# Nanobody variants against homoserine O-acetyltransferase

Target, homoserine O-acetyltransferase from the Terrabacteria group: MYYHYGVPKYLLEKKLFGVFPHKSIDRFHPMMRGLDDVFYVPHSRHTEIRMEDIAKVKDLQILSYSEMAGVHLISDMDCRNFFLTGHSEYDQDTLAKEYFRDADKGLDIDLPYGYFPNDDVNMLPIVKWRSAANLFFTNWLNYFVYQRTPYDLTNSLQ

Starting nanobody, numbered sequentially rather than by an antibody scheme: ELQLVESGGGLVQAGGSLTVSCAASGFTFSTAFMGWSRQAPGKERELVAMIAPVLGTFYADTVEGRFTISRDNAKNTLYLQMNSLKPEDTAMYYCVALVQTLIGGRRTVNRYWGQGTQVTVSG

Predicted complex (target, then binder):
Amino acid sequence: MYYHYGVPKYLLEKKLFGVFPHKSIDRFHPMMRGLDDVFYVPHSRHTEIRMEDIAKVKDLQILSYSEMAGVHLISDMDCRNFFLTGHSEYDQDTLAKEYFRDADKGLDIDLPYGYFPNDDVNMLPIVKWRSAANLFFTNWLNYFVYQRTPYDLTNSLQ
Amino acid sequence: ELQLVESGGGLVQAGGSLTVSCAASGFTFSTAFMGWSRQAPGKERELVAMIAPVLGTFYADTVEGRFTISRDNAKNTLYLQMNSLKPEDTAMYYCVALVQTLIGGRRTVNRYWGQGTQVTVSG
């Protein structure tokens, strides 16, 4: 994002950590095809990008967002480049491993939002992000790789 | 009162094996996240292995295939079997518990460490 378009990253006061509800801005966009009205994306990040900074760039559009987690999917206007702020590739246990590791180091870390049922670490997390993840990948392949020159689908935040 | 007491550390030759254990009390053992972390002098604490009530086990890449975490819920004891030991495994080994409590409808998770047991691998 910053390297290509000059969109700055900001340090968050606290790690954005958990599984958050997201929405499409334009549900008819090919990348958003087949998604439910609300879909879920894991996030684990210390930085953000802001909608107002993206809105200043004429060549960028926001395709999805979360009221809790912020901007999610961004593309350029000709759909050659796509940027994701979440981690839809995470396994069932990835957030639990991160939680334990950070807690072991003595960091002041909260339980991951929306991950453990009823915030109970003794309950099995429900994977609610896998179908959306598969749809993003399939839509990207079907509409923007097989019918166009290759694109990089990259995670813009870490 | 919650207590974690490690034992079984010592000096061992490279290529050898050692089992460390952690006696736990003061909490419901079977439902806690339990783990082993280690710290060598001048290095950061490193999570070595963990065992969760329902998610199973996890190992750091540096010990995978050589170390095995297990627990005996009847004895409230956590184990780490260390095989094919290397000098790089020399460290103080700590038992770690993440214990959830429910107080007034609010869930909290507290971290506890034991005192550690020294493992020294020579050769």

All structures and effects described here are computed predictions that have not been checked by experiment.

## Round 1: V96H/R111F

The CDR3 mutations V96H/R111F were predicted to impair binding. In the starting nanobody, V96 lay against target F100 and D104, while R111 hydrogen-bonded to the backbone of target A103. Phenylalanine cannot make that bond, and histidine may have crowded position 96, but the variant could not be placed reliably. The starting design remained the running best.

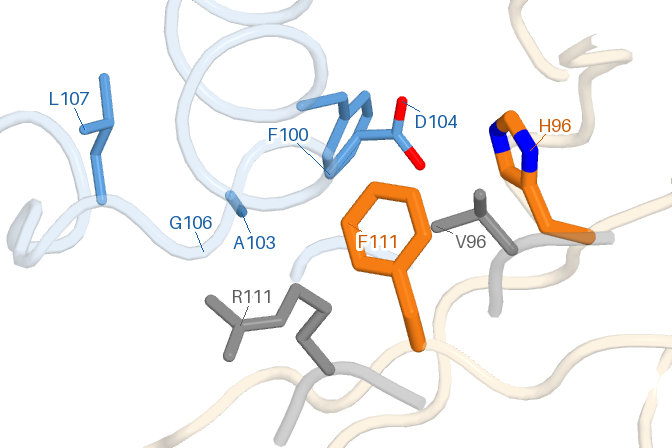
V96H/R111F near target F100, A103 and D104, with old side chains gray, new ones orange and target residues blue. Only one of the repeated predictions is pictured each time, with dashes for its possible hydrogen bonds; the description keeps to bonds found in a majority of the models.

## Round 2: F33M/F58D

With F33M in CDR1 and F58D in CDR2, predicted affinity was much higher. Binder F58 had simply rested against target K97, whereas D58 kept that contact and formed salt bridges with K97 and R101. Binder M33 retained target F100 and V121 but lost F116. Charge pairing with the target helix plausibly helped, although neither mutation was tested alone. Both were carried forward.

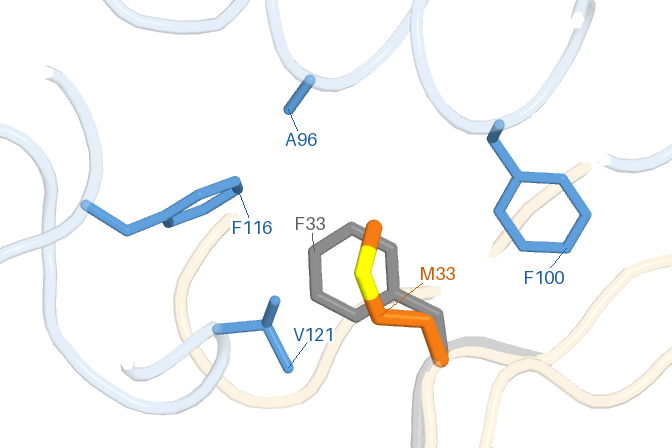
F33M beside target A96, F100, F116 and V121.

## Round 3: R107N

R107N, in CDR3, was predicted to be strongly deleterious. The arginine had formed a salt bridge with target D120 and a hydrogen bond to the backbone of N118. Asparagine is shorter and uncharged, and no dependable complex emerged, suggesting that this design relied on the arginine. The mutation was dropped.

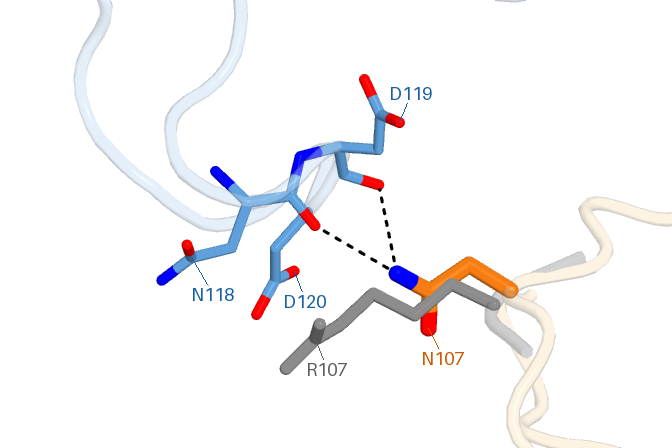
R107N beside target N118, D119 and D120.

## Round 4: M50Q/D58N

The CDR2 pair M50Q/D58N sharply reduced predicted binding and was not kept. Binder M50 had lain against target K97 and F100, and D58 had paired with K97 and R101. The variant's placement was uncertain, so the cause could have been the lost charge, a polar amide next to the target's aromatic ring, or both.

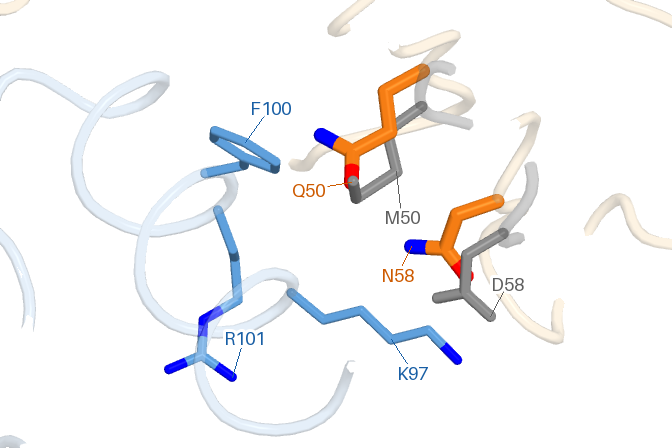
M50Q/D58N with target K97, F100 and R101.

## Round 5: P53S/Y59Q

After P53S/Y59Q in CDR2, predicted binding was essentially unchanged. Proline and serine alike only grazed target N122, and Y59Q removed a marginal contact with target R101. Binder T31 also stopped packing against N122. Both mutated positions appeared peripheral, and the running best stayed as it was.

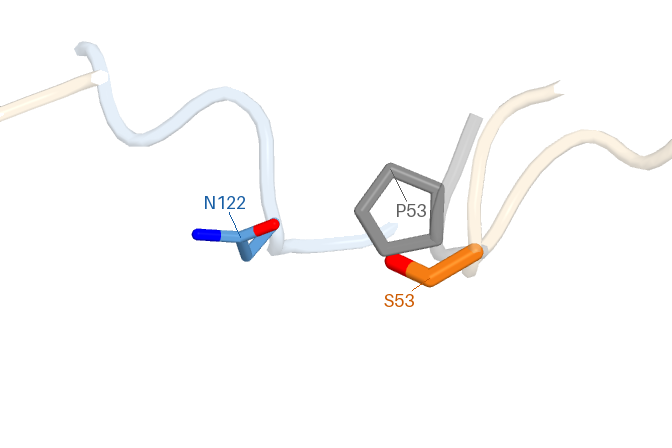
P53S next to target N122.

## Round 6: R107P

The predicted effect of R107P in CDR3 was strongly negative. Proline could not replace the arginine's bonds to target N118 and D120, and its ring may also have distorted the binder loop. No reliable binding mode was found, and arginine was retained.

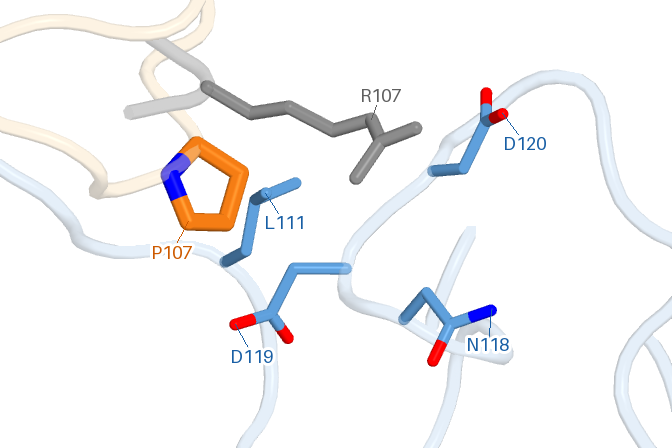
R107P laid onto the earlier design's pose, near target L111, N118, D119 and D120.

## Round 7: Q100K

Q100K, in CDR3, was predicted to impair binding severely and was discarded. Binder Q100 had hydrogen-bonded to target D120 and the backbone of V121. A lysine might seem suited to this acidic loop, but it is longer than glutamine and cannot accept a hydrogen bond. The amide's geometry probably mattered, though there was no trustworthy complex to inspect.

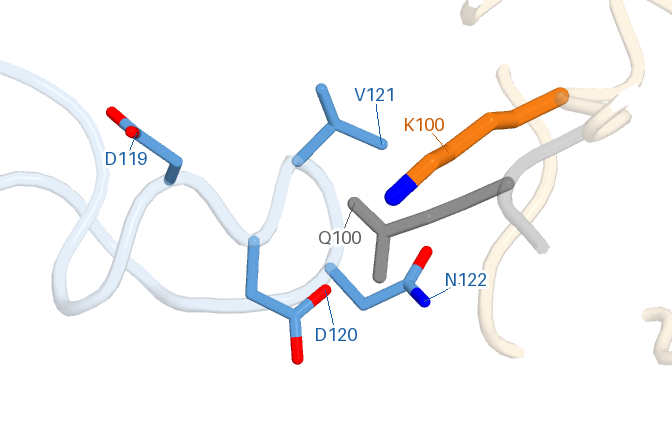
Q100K with target D119, D120, V121 and N122.

## Round 8: V54T/L55N

With V54T/L55N in CDR2, predicted affinity was much lower. Binder V54 had contacted target N122 and L124, while L55 lay against Q92, D93 and P125. The replacements were similar in size but more polar, suggesting a loss of hydrophobic packing. The variant had no well-defined placement and was set aside.

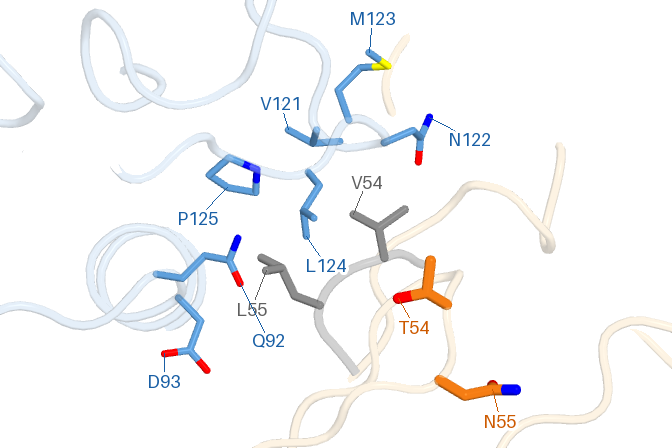
V54T/L55N laid onto the earlier design's pose, near target Q92, D93, N122, L124 and P125.

## Round 9: L98F

The CDR3 mutation L98F was predicted to be neutral. Like leucine, phenylalanine contacted target F100 and A103, but it exchanged Y99 for D104. Binder V109 gained target V121, while packing was lost at target K97 and N122. The site seemed to accommodate a larger hydrophobic residue without net benefit, and leucine stayed.

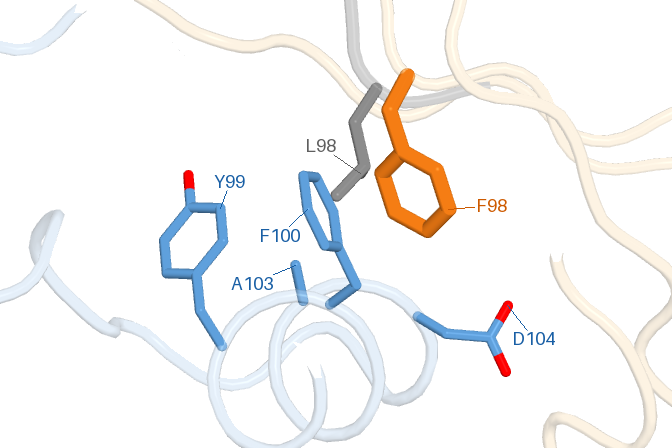
L98F against target Y99, F100, A103 and D104.

## Round 10: R107I

R107I in CDR3 greatly reduced predicted binding and was rejected. Isoleucine offers neither a charge for target D120 nor a side-chain donor for the backbone of N118. A nonpolar residue probably suited this polar loop poorly, although the modelled arrangement was too uncertain to show it.

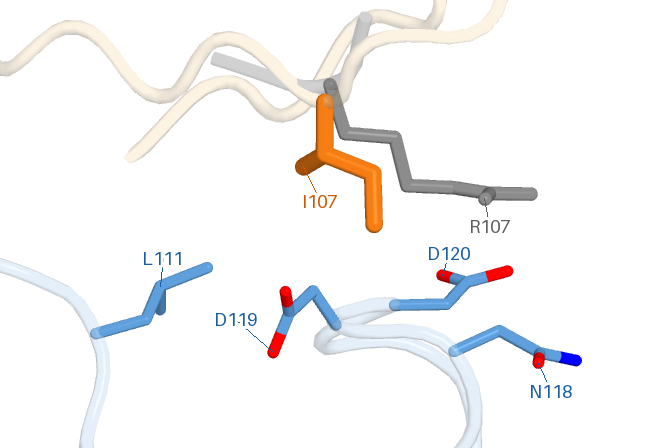
R107I laid onto the earlier design's pose, beside target L111, N118, D119 and D120.

## Round 11: R107S/R111H

Together, R107S/R111H in CDR3 had a strongly negative predicted effect. Binder S107 only brushed target L111 and D119, without the bonds to N118 and D120. Binder H111 still touched target A103 but lost the backbone hydrogen bond, and V96 parted from target D104. The shorter side chains apparently could not reach their partners, and neither was kept.

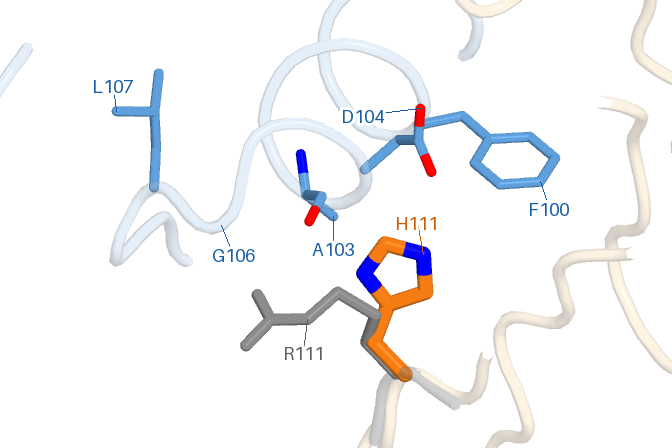
R111H near target F100, A103, D104 and G106.

## Round 12: R107D/R111F

R107D/R111F, at the same positions, was predicted to be deleterious. Binder D107 made no lasting target contact, as might be expected of an acid facing an acidic loop. Binder F111 gave up the backbone hydrogen bond but lay against target F100, A103 and D104, perhaps explaining why the loss was smaller than in round 11. The running best was unchanged.

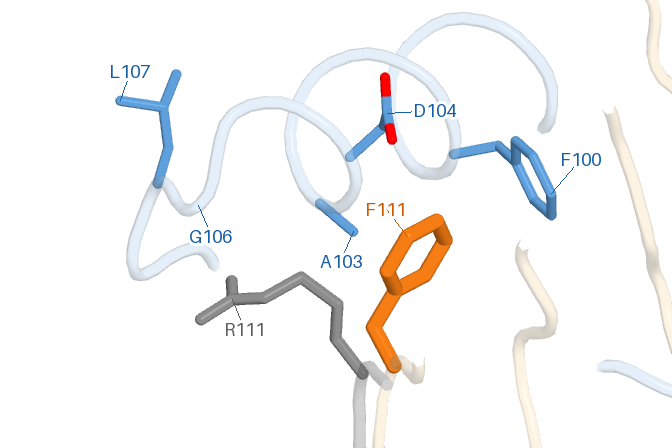
R111F near target F100, A103, D104 and G106.

## Round 13: F29V

F29V, in CDR1, was predicted to improve binding and entered the running best. Neither side chain made a steady contact with the target. Elsewhere, binder M33 gained target A96, binder D58 came near the like-charged target D93, and some packing at target N122 and D120 disappeared. These mixed changes did not explain the gain, which may have arisen indirectly through the shape of CDR1.

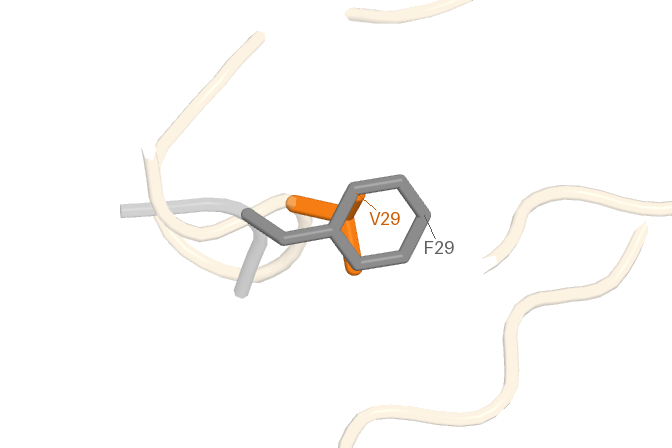
F29V, with no target residue close enough to be drawn.

## Round 14: M33I/R111V

For M33I in CDR1 combined with R111V in CDR3, predicted affinity was lower. Binder I33 kept target F100 and V121 but lost A96. Binder V111 touched target A103 without the arginine's hydrogen bonds to the backbone of A103 and L107. A hydrogen bond gained between binder Q100 and target D120 evidently did not compensate. Either mutation could have been responsible, and both were dropped.

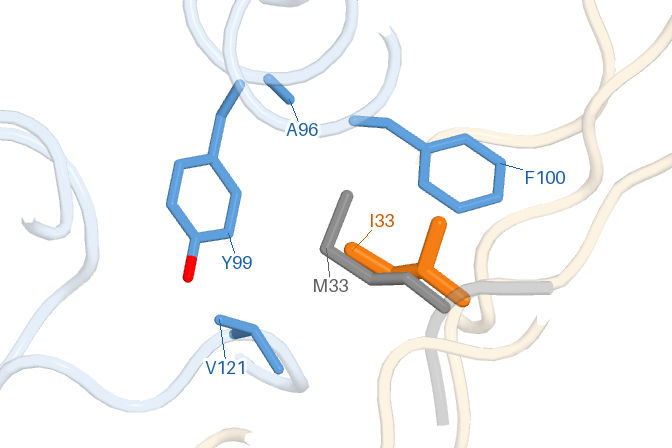
M33I among target A96, Y99, F100 and V121.

## Round 15: A52L/R107N

A52L in CDR2 with R107N in CDR3 was predicted to be beneficial, and both were carried forward. Binder A52 had made no steady contact, whereas L52 reached target F100. Binder N107 lost the salt bridge to target D120 but hydrogen-bonded to the backbone of N118 and D119. Binder M33 also regained target F116, and D58 its salt bridge with target R101.

R107N alone had greatly reduced predicted binding in round 3. Added packing from L52 may have made asparagine acceptable, but the binder now carried V29 as well, so the cause was not isolated.

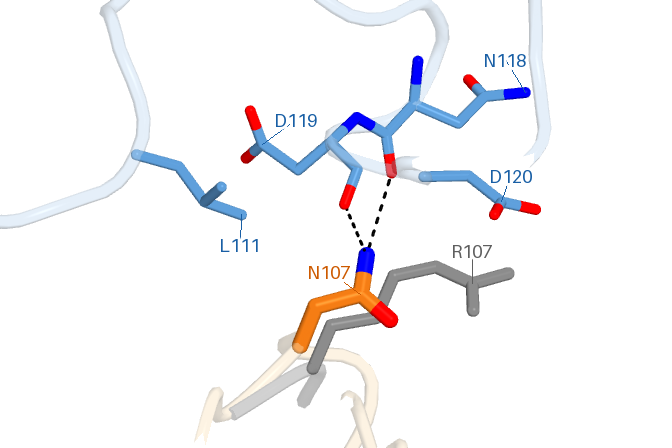
R107N beside target L111, N118, D119 and D120.

## Round 16: R111T

R111T in CDR3 left predicted binding about the same. Threonine only skimmed target A103, the backbone hydrogen bonds to A103 and L107 were gone, and binder V96 lost contact with target D104. Those interactions therefore seemed dispensable in this design. The running best kept arginine.

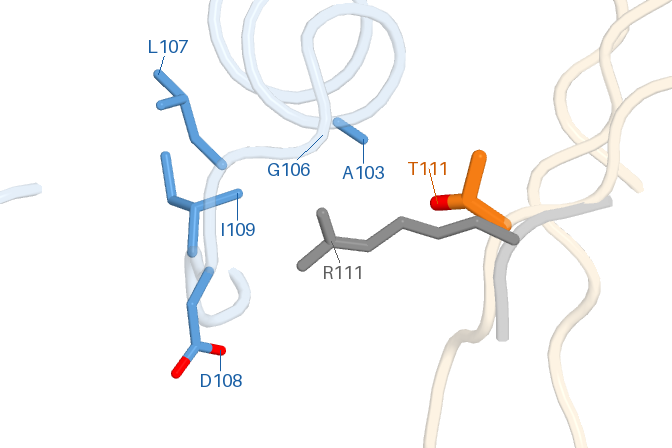
R111T near target A103, G106 and L107.

## Round 17: V96N

The predicted effect of V96N in CDR3 was negative, and valine was retained. Valine had packed against target F100 and D104, whereas asparagine hydrogen-bonded to D104. Meanwhile, binder R45 lost its salt bridge to D104, and binder L52 and V109 lost target F100 and Y99, respectively. The new hydrogen bond probably did not repay the lost packing and charge pairing.

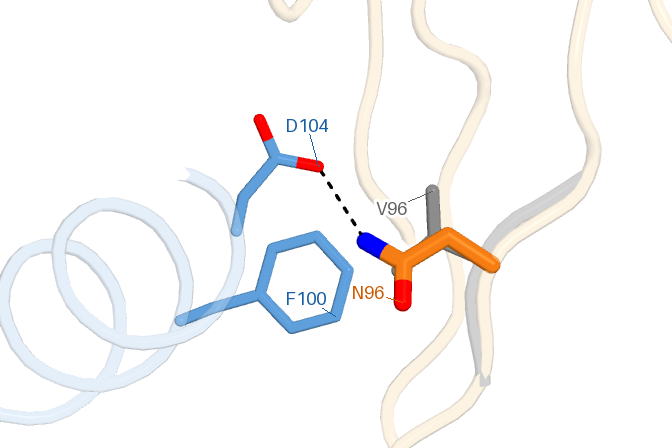
V96N beside target F100 and D104.

## The final design

The best design overall came from round 15 and carried F29V/F33M/A52L/F58D/R107N. Its predicted binding was much improved over the start, and its interface was modelled with confidence.

Final sequence: ELQLVESGGGLVQAGGSLTVSCAASGFTVSTAMMGWSRQAPGKERELVAMILPVLGTDYADTVEGRFTISRDNAKNTLYLQMNSLKPEDTAMYYCVALVQTLIGGRNTVNRYWGQGTQVTVSG

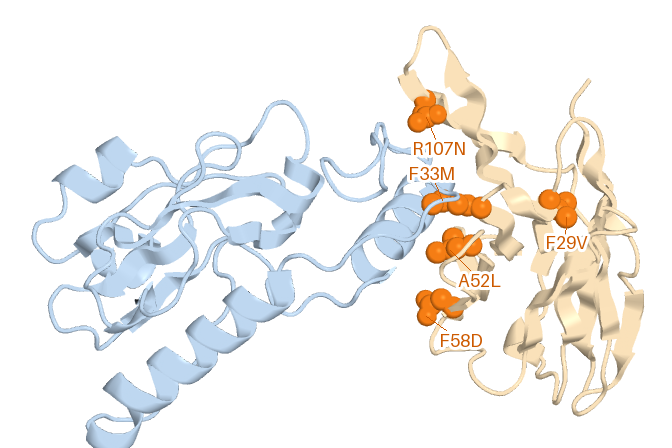
The whole final complex, with the target pale blue, the binder pale orange and side chains that differ from the start as orange spheres.

## What this target wants from a binder

The predictions favored hydrophobic side chains around target F100, supplied by binder M33, L47, M50, L52, V96 and L98, with V109 against neighboring target Y99. Binder position 98 also accepted phenylalanine. Nonpolar residues at binder positions 54 and 55 covered a second patch around target L124 and P125.

The favored polar contacts matched the local surface. Binder D58 offered an acid to target K97 and R101, while framework S37, R45 and W113 bonded to target D104. Along the target loop from N118 to V121, the predictions favored hydrogen bond donors to the backbone: glutamine at binder position 100 and arginine at 107, or asparagine there in a design that also held L52 and V29. Binder positions 53 and 59 were more permissive, as was 111 when changed alone to threonine.

The predictions argued against asparagine at binder position 96, lysine at 100, and proline or isoleucine at 107. They also disfavored M50Q/D58N, V54T/L55N and the other losing pairs, each of which replaced binder R111 along with position 33, 96 or 107, although those results applied to the pairs rather than to either member.